# Mutating a minibinder against a *Trinickia symbiotica* protein

The target is the surface-adhesin protein E-like domain-containing protein from *Trinickia symbiotica*.

Target sequence: MKLLRRLLICFVALAASSQSDAAQWVHLASERDLSYEVDMDSVKSGPDGYLEYVGKTLWKVPAMLSGATKPVAVSITRYQIDCDHKAWRAIDTNYMTAEGEPAGKAQPKDAAWTPIGPGTVVDLMFRKVC

Starting binder: QESEDENEDVSGWPRIPLRVVGNEFELYFKIVDEETQTIRARLRHVESGRSVNYKNIKIETLAMGPGISPERLKEKIEEAMQ

The predicted pose of the binder on its target:
Amino acid sequence: MKLLRRLLICFVALAASSQSDAAQWVHLASERDLSYEVDMDSVKSGPDGYLEYVGKTLWKVPAMLSGATKPVAVSITRYQIDCDHKAWRAIDTNYMTAEGEPAGKAQPKDAAWTPIGPGTVVDLMFRKVC
Amino acid sequence: QESEDENEDVSGWPRIPLRVVGNEFELYFKIVDEETQTIRARLRHVESGRSVNYKNIKIETLAMGPGISPERLKEKIEEAMQ
């Protein structure tokens, strides 16, 4: 009886192209021109006492936005919400193409507070986190 | 940071109906600066009758809150100015 006692396993090391961080995007709204998702795990109080969260806008038709270098299919925006005054602001936005390549950024010089309109997308988040 | 204390009469302003996230809005506006695409606006939520005012807001920024395309909002604004 012959035994095969050679050869063992050369497991191909998985090309651990590192899995991108497993942000859990929760769908919040969808409209004709875009859909909006939120990373609920990103919700936290910032060092200045405002609520922060990260939102993703999926542009159904790629578009050139302020600060873009290529047509934008995805915007990743860090938001702050002032629960006391019912206002929001965008801290920064990173743009990506439909292929996932960088497409520029928007960085407001003065992150001015904008009142939250009732029934808007940011109002939905205000109601969830405040 | 501008205030609701400025109770401007917007009845003579151009008005745009908007629908976002299943809500109906009326946007009243006037142009503050064409070069920067900045407007003064009132966004009225139709079902509740509540409004919010913007003294100076870029059209692109205003679009982000309701979740409408900036390009589409600009088109509606241009159309309403006729």
């Amino acid at each position: 009886m012959k035994l095969l006692r050679r050869l063992l396993i050369c497991f191909v090391a998985l090309a651990a192209s590192s899995q991108s961080d497993a942000a859990q995007w929760v769908h919040l709204a969808s409209e004709r021109d875009l859909s909006y998702e939120v990373d609920m795990d990103s919700v936290k109080s910032g060092p200045d006492g405002y609520l922060e969260y990260v939102g993703k806008t999926l542009w159904k038709v790629p578009a050139m936005l302020s600060g873009a270098t290529k047509p934008v299919a995805v915007s990743i925006t860090r938001y702050q919400i002032d629960c006391d005054h019912k206002a929001w602001r965008a801290i920064d936005t990173n743009y990506m193409t439909a292929e996932g390549e960088p497409a520029g950024k928007a960085q407001p010089k003065d992150a001015a507070w904008t009142p939250i309109g009732p029934g808007t997308v940011v109002d939905l988040m205000f109601r969830k986190v405040c | 940071q501008e205030s609701e204390d400025e109770n401007e009469d917007v009845s003579g302003w151009p008005r745009i109906p908007l629908r976002v996230v299943g809500n109906e809005f009326e946007l009243y506006f006037k142009i503050v600066d064409e070069e920067t695409q900045t407007i003064r606006a009132r966004l009225r939520h139709v079902e509740s009758g509540r409004s919010v005012n913007y003294k100076n807001i870029k059209i692109e920024t205003l679009a982000m809150g309701p979740g409408i395309s900036p390009e589409r909002l600009k088109e509606k604004i241009e159309e309403a100015m006729q």

All structures and binding outcomes here are computed, and none has been checked by experiment.

## 1. Y54L

Binder Y54, on strand 4, rests against target T114 and P115 and hydrogen-bonds to the P115 backbone. With leucine, computed binding is essentially unchanged, and the starting design stays. L54 keeps only the packing against P115, suggesting that the tyrosine's hydrogen bond is dispensable in this pose.

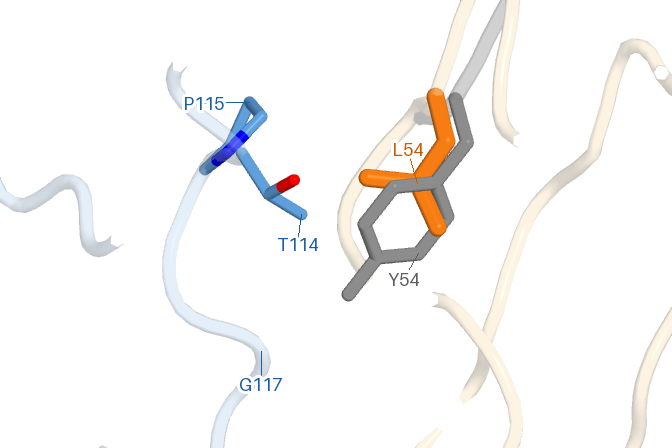
Y54L with target T114, P115 and G117, showing the old side chain in gray, the new in orange and the target in blue. Only one of the repeated predictions is pictured each time, with dashes for its possible hydrogen bonds; only those that persist from model to model count as bonds in the text.

## 2. I68N

I68, in a binder loop, grazes target L34. The asparagine mutant ranks worse and is dropped. It has no reliable docked position, so any explanation is tentative, but a polar amide may suit this nonpolar neighbor poorly.

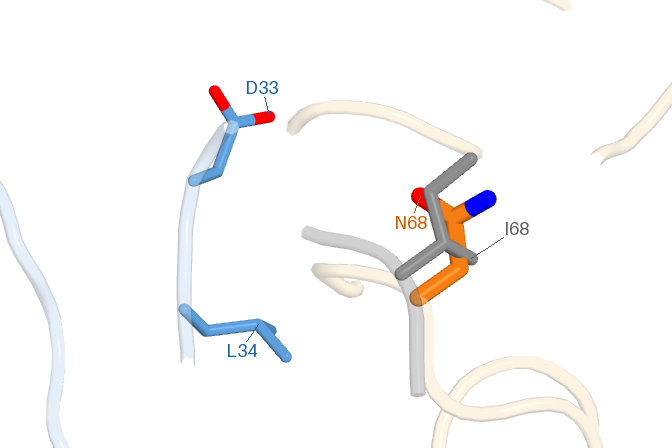
I68N with target D33 and L34.

## 3. V52W

V52, on the binder's strand 4, lies against target P115 and G117. Tryptophan is predicted to weaken binding sharply, and the valine stays. The model cannot place this mutant with confidence, perhaps because an indole is too large to fit so close to the target's loop.

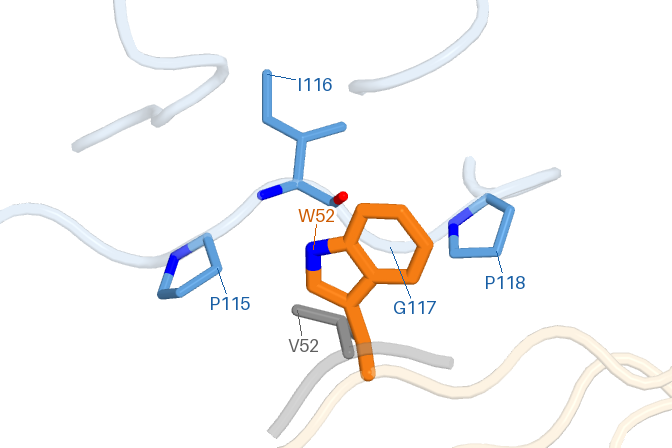
V52W with target P115, I116, G117 and P118.

## 4. G65Q

G65, in the binder's helix 2, makes a backbone-to-backbone hydrogen bond with target V121. This mutant ranks far better and becomes the best design so far.

Q65 leans against target W88. Elsewhere, binder R19 gains a salt bridge to target E31 and binder V21 reaches target L28, while binder E60 loses its hydrogen bonds to target S66. Glutamine offers packing surface that glycine lacks and generally suits a helix better, and either may contribute.

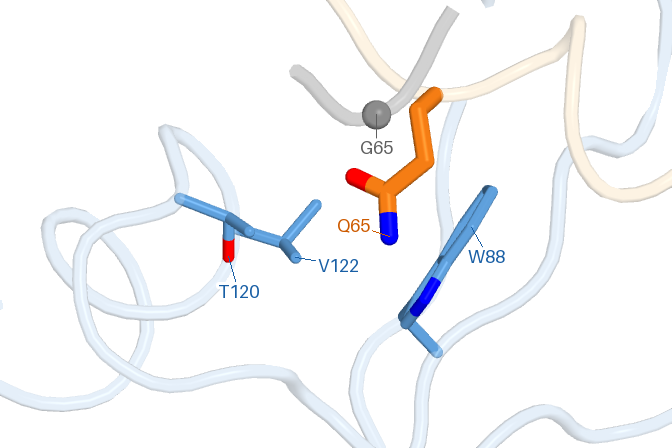
G65Q with target W88, T120 and V122.

## 5. R19Y

R19, on the binder's strand 1, now packs against target E31 and pairs with its charge. Computed binding drops steeply with tyrosine, so R19 is kept. Y19 only brushes E31, and the missing salt bridge is the likely cost.

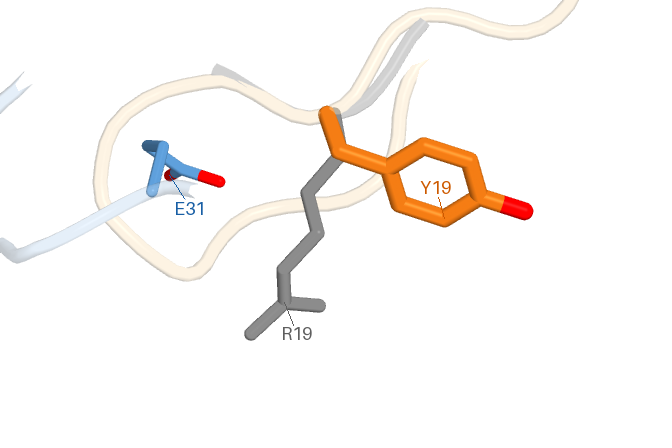
R19Y with target E31.

## 6. P70K

P70, in the binder's helix 3, makes slight contact with target W59. Lysine ranks worse and is not adopted. K70 skims target S66 instead. Such faint contacts explain little, though proline's rigidity may help shape the start of this helix.

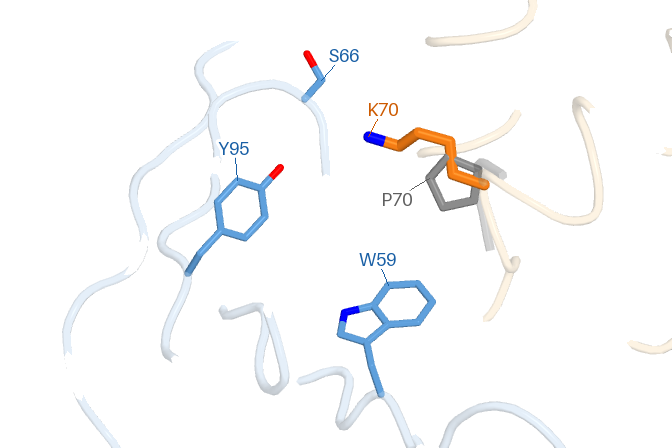
P70K with target W59, S66 and Y95.

## 7. E71A

The next binder residue, E71, has no persistent contact with the target. Alanine leaves predicted binding about where it was, and the G65Q design remains the reference. A71 makes no lasting contact either, consistent with a position that contributes little to the interface.

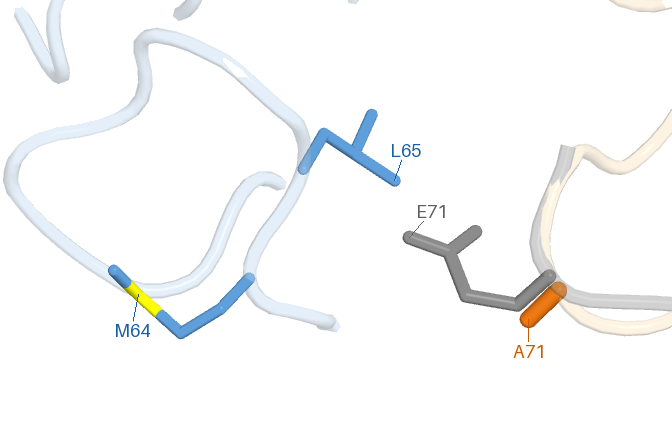
E71A with target M64 and L65.

## 8. R72K

R72, also in the binder's helix 3, forms a salt bridge with target D33. The lysine mutant ranks much worse and is set aside.

K72 still pairs with D33, but it sits near the like charge of target R32, and binder R19 loses its bridge to target E31. Positive charge alone is evidently insufficient, and arginine's longer reach and broad guanidinium group may matter.

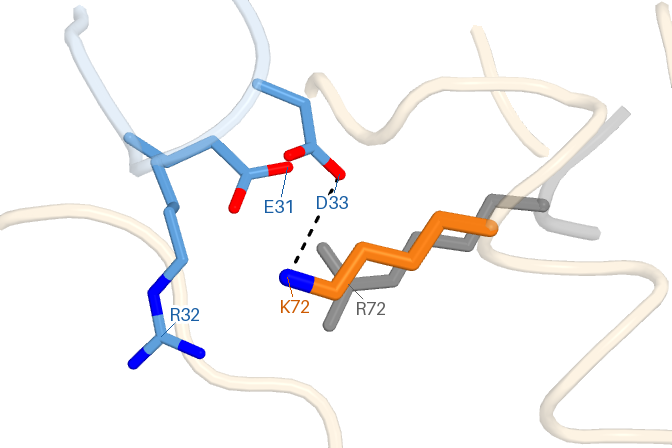
R72K with target E31, R32 and D33.

## 9. R72W

Here tryptophan replaces the same binder arginine, the partner of target D33. Computed binding goes down, and R72 stays. W72 finds no stable contact, as might be expected of an uncharged ring beside a charged loop. Yet the loss is smaller than with lysine, so the salt bridge cannot be the whole explanation.

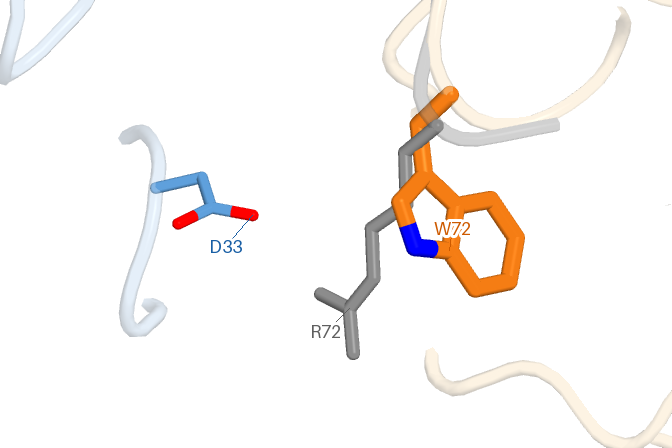
R72W with target D33.

## 10. I57F

I57, in a binder loop, just reaches target T114. Phenylalanine is predicted to weaken binding greatly and is discarded. F57 packs more fully against T114, but the binder shifts, losing its R19 bridge to target E31 and its V21 contact with target L28. The ring seems to gain local contact at the expense of the wider fit.

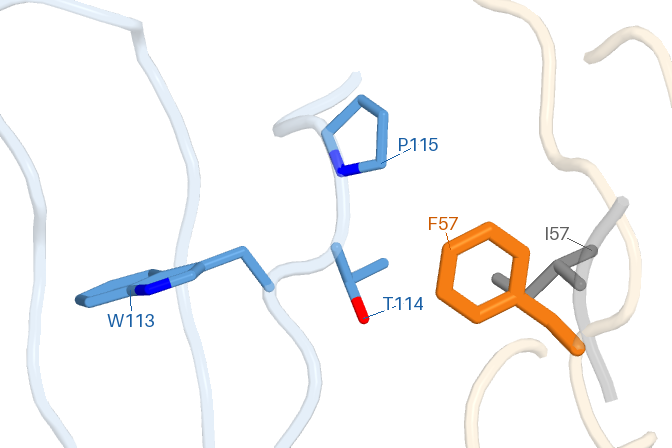
I57F with target W113, T114 and P115.

## 11. P66K

P66, in the binder's helix 2, nestles among target Y36, Y79, V121 and V122. This mutant ranks far worse and is not carried forward. No dependable pose emerges, plausibly because a charged amine is costly to bury among aromatic rings and valines.

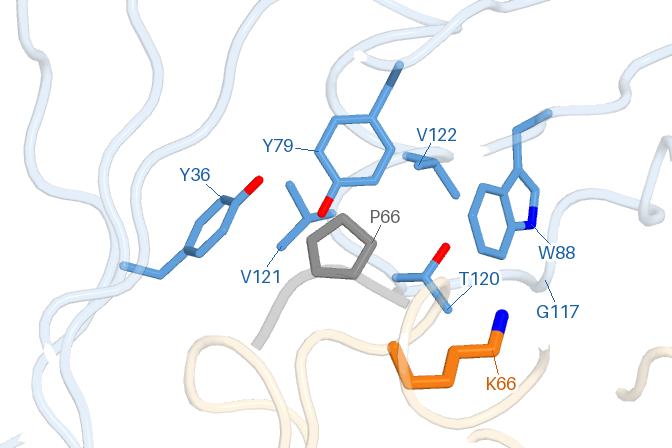
P66K laid onto the earlier design's pose, with target Y36, Y79, W88, G117, T120, V121 and V122.

## 12. I68V

Binder I68 now lightly touches target L34 and W59. Shortening it to valine brings a large fall in computed binding, so isoleucine remains.

V68 grazes only L34, and the binder moves. Its Q65 gains hydrogen bonds to the backbone of target P115 and G117, while its R19 leaves target E31. Since asparagine also fares poorly, isoleucine's nonpolar bulk may help seat this loop, although its own contacts hardly account for the effect.

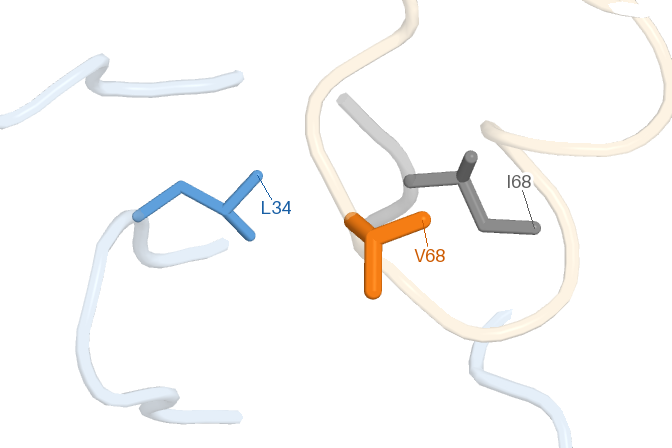
I68V with target L34.

## 13. F25M

F25, on the binder's strand 2, covers target G119 and T120. Methionine ranks much worse, and F25 is retained. M25 has only glancing contact with target P118 and T120, and the bridge from binder R19 to target E31 disappears. A flat, rigid ring probably fits this glycine-containing stretch better than a flexible chain.

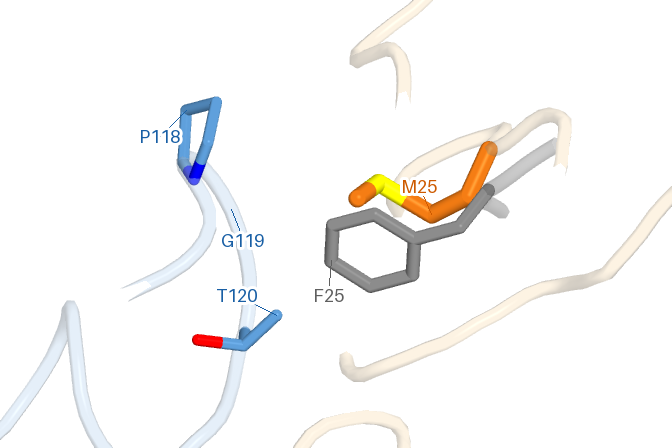
F25M with target P118, G119 and T120.

## 14. L43R

L43, on the binder's strand 3, makes marginal contact with target T120. With arginine, predicted binding is far weaker, and the mutation is dropped. The mutant's placement is uncertain. A long, charged side chain may disturb the binder's own packing or its fit against this uncharged loop.

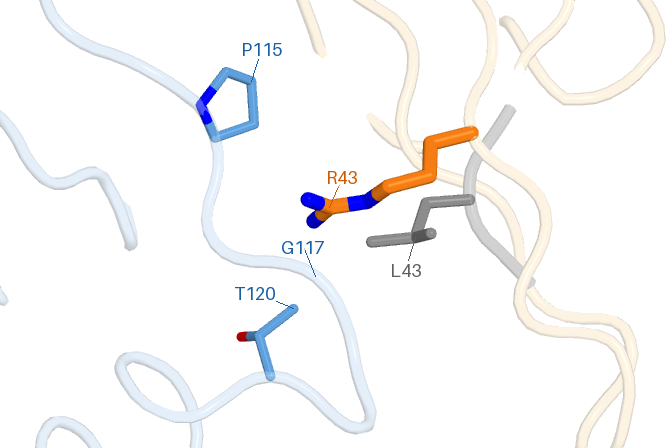
L43R with target P115, G117 and T120.

## 15. R19A

Alanine replaces binder R19, which packs and pairs with target E31. The result ranks far worse, leaving the G65Q design in place. A19 has no lasting contact, and nearby binder V21 and G22 also lose interactions. Together with the tyrosine result, this suggests that the arginine anchors this edge in the current pose.

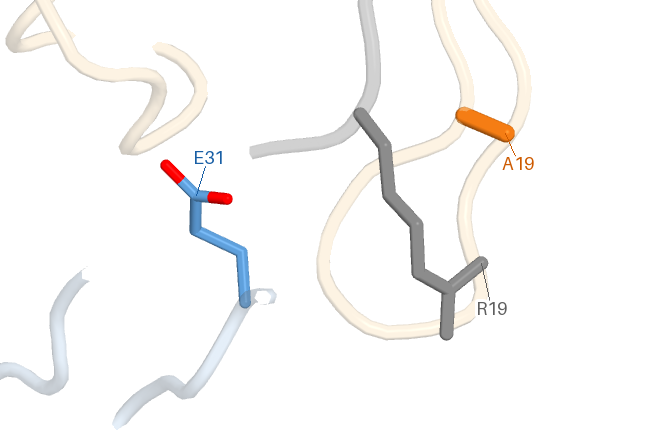
R19A with target E31.

## 16. P66I

Isoleucine replaces binder P66 in its site among target Y36, Y79, V121 and V122. Computed binding goes up, making this the best design so far.

I66 itself only skims target T120 and V121, but the whole binder shifts. Its N23 packs against target G119, its I57 meets target T114, and its Y54 hydrogen-bonds to the target's G117 backbone. Binder R19 gives up its bridge to target E31, so that bridge is not required in every pose.

The gain probably comes from this reseating. Isoleucine frees the backbone from proline's ring while staying nonpolar, unlike lysine.

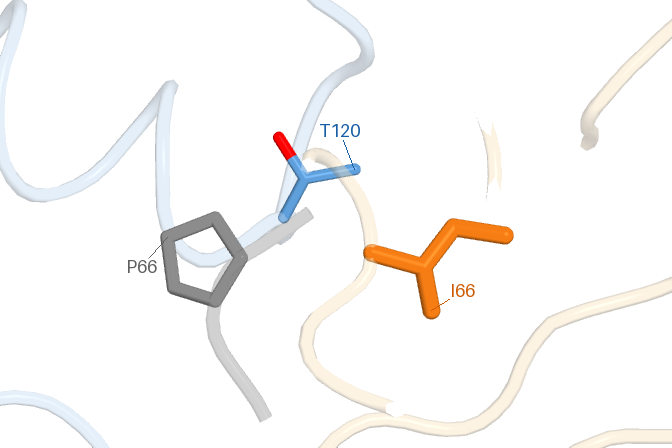
P66I with target T120, the old binder laid onto the new pose.

## 17. Q65F

In the shifted pose, binder Q65 hydrogen-bonds to target T114 and the backbone of P115 and G117. It also packs against target I116, T120 and V122, and its main chain bonds to that of V121 and V122. Phenylalanine is predicted to weaken binding severely, so glutamine stays.

F65 contacts target W88, T114 and V122 but makes none of those hydrogen bonds. The site appears to favor a polar tip, which neither phenylalanine nor glycine supplies.

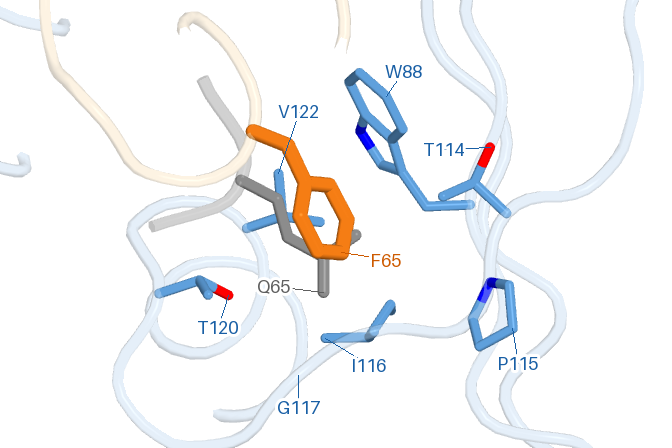
Q65F with target W88, T114, P115, I116, G117, T120 and V122.

## The final design and what the target favors

The best design overall carries G65Q and P66I. It ranks far better than the start, and its interface is predicted with confidence.

Final binder: QESEDENEDVSGWPRIPLRVVGNEFELYFKIVDEETQTIRARLRHVESGRSVNYKNIKIETLAMQIGISPERLKEKIEEAMQ

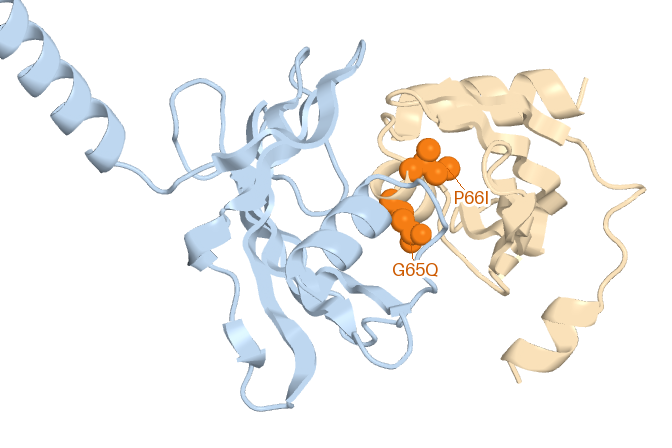
The final complex, with the target pale blue, the binder pale orange and the side chains that differ from the start as orange spheres.

The predictions favor a binder that grips the target's T114–T120 loop and the adjoining V121 and V122. Binder position 65 is central and does best with glutamine, which both packs and hydrogen-bonds there. At 66, nonpolar isoleucine is preferred to proline, and lysine should be avoided.

Along that loop, the models favor an aromatic ring at binder position 25, a small nonpolar residue at 52, leucine at 43 and isoleucine at 57. Binder N23, H45, R50 and Y54 also line the loop, though leucine is tolerated at 54 in the starting pose.

On the other side, binder M64, untested here, lies against target L34, Y36, T57 and W59, and the predictions favor keeping I68 and P70 nearby. The target's charged E31–D33 stretch favors arginine at binder position 72, which finally pairs with E31, while binder E75 pairs with target R32. Binder R19 matters in the intermediate pose but loses its salt bridge in the final one.

The models disfavor added bulk against the target's loop and new charges at nonpolar sites. They also warn against assuming that conservative swaps or lightly touching positions are safe, since R72K and I68V both cost heavily in predicted binding.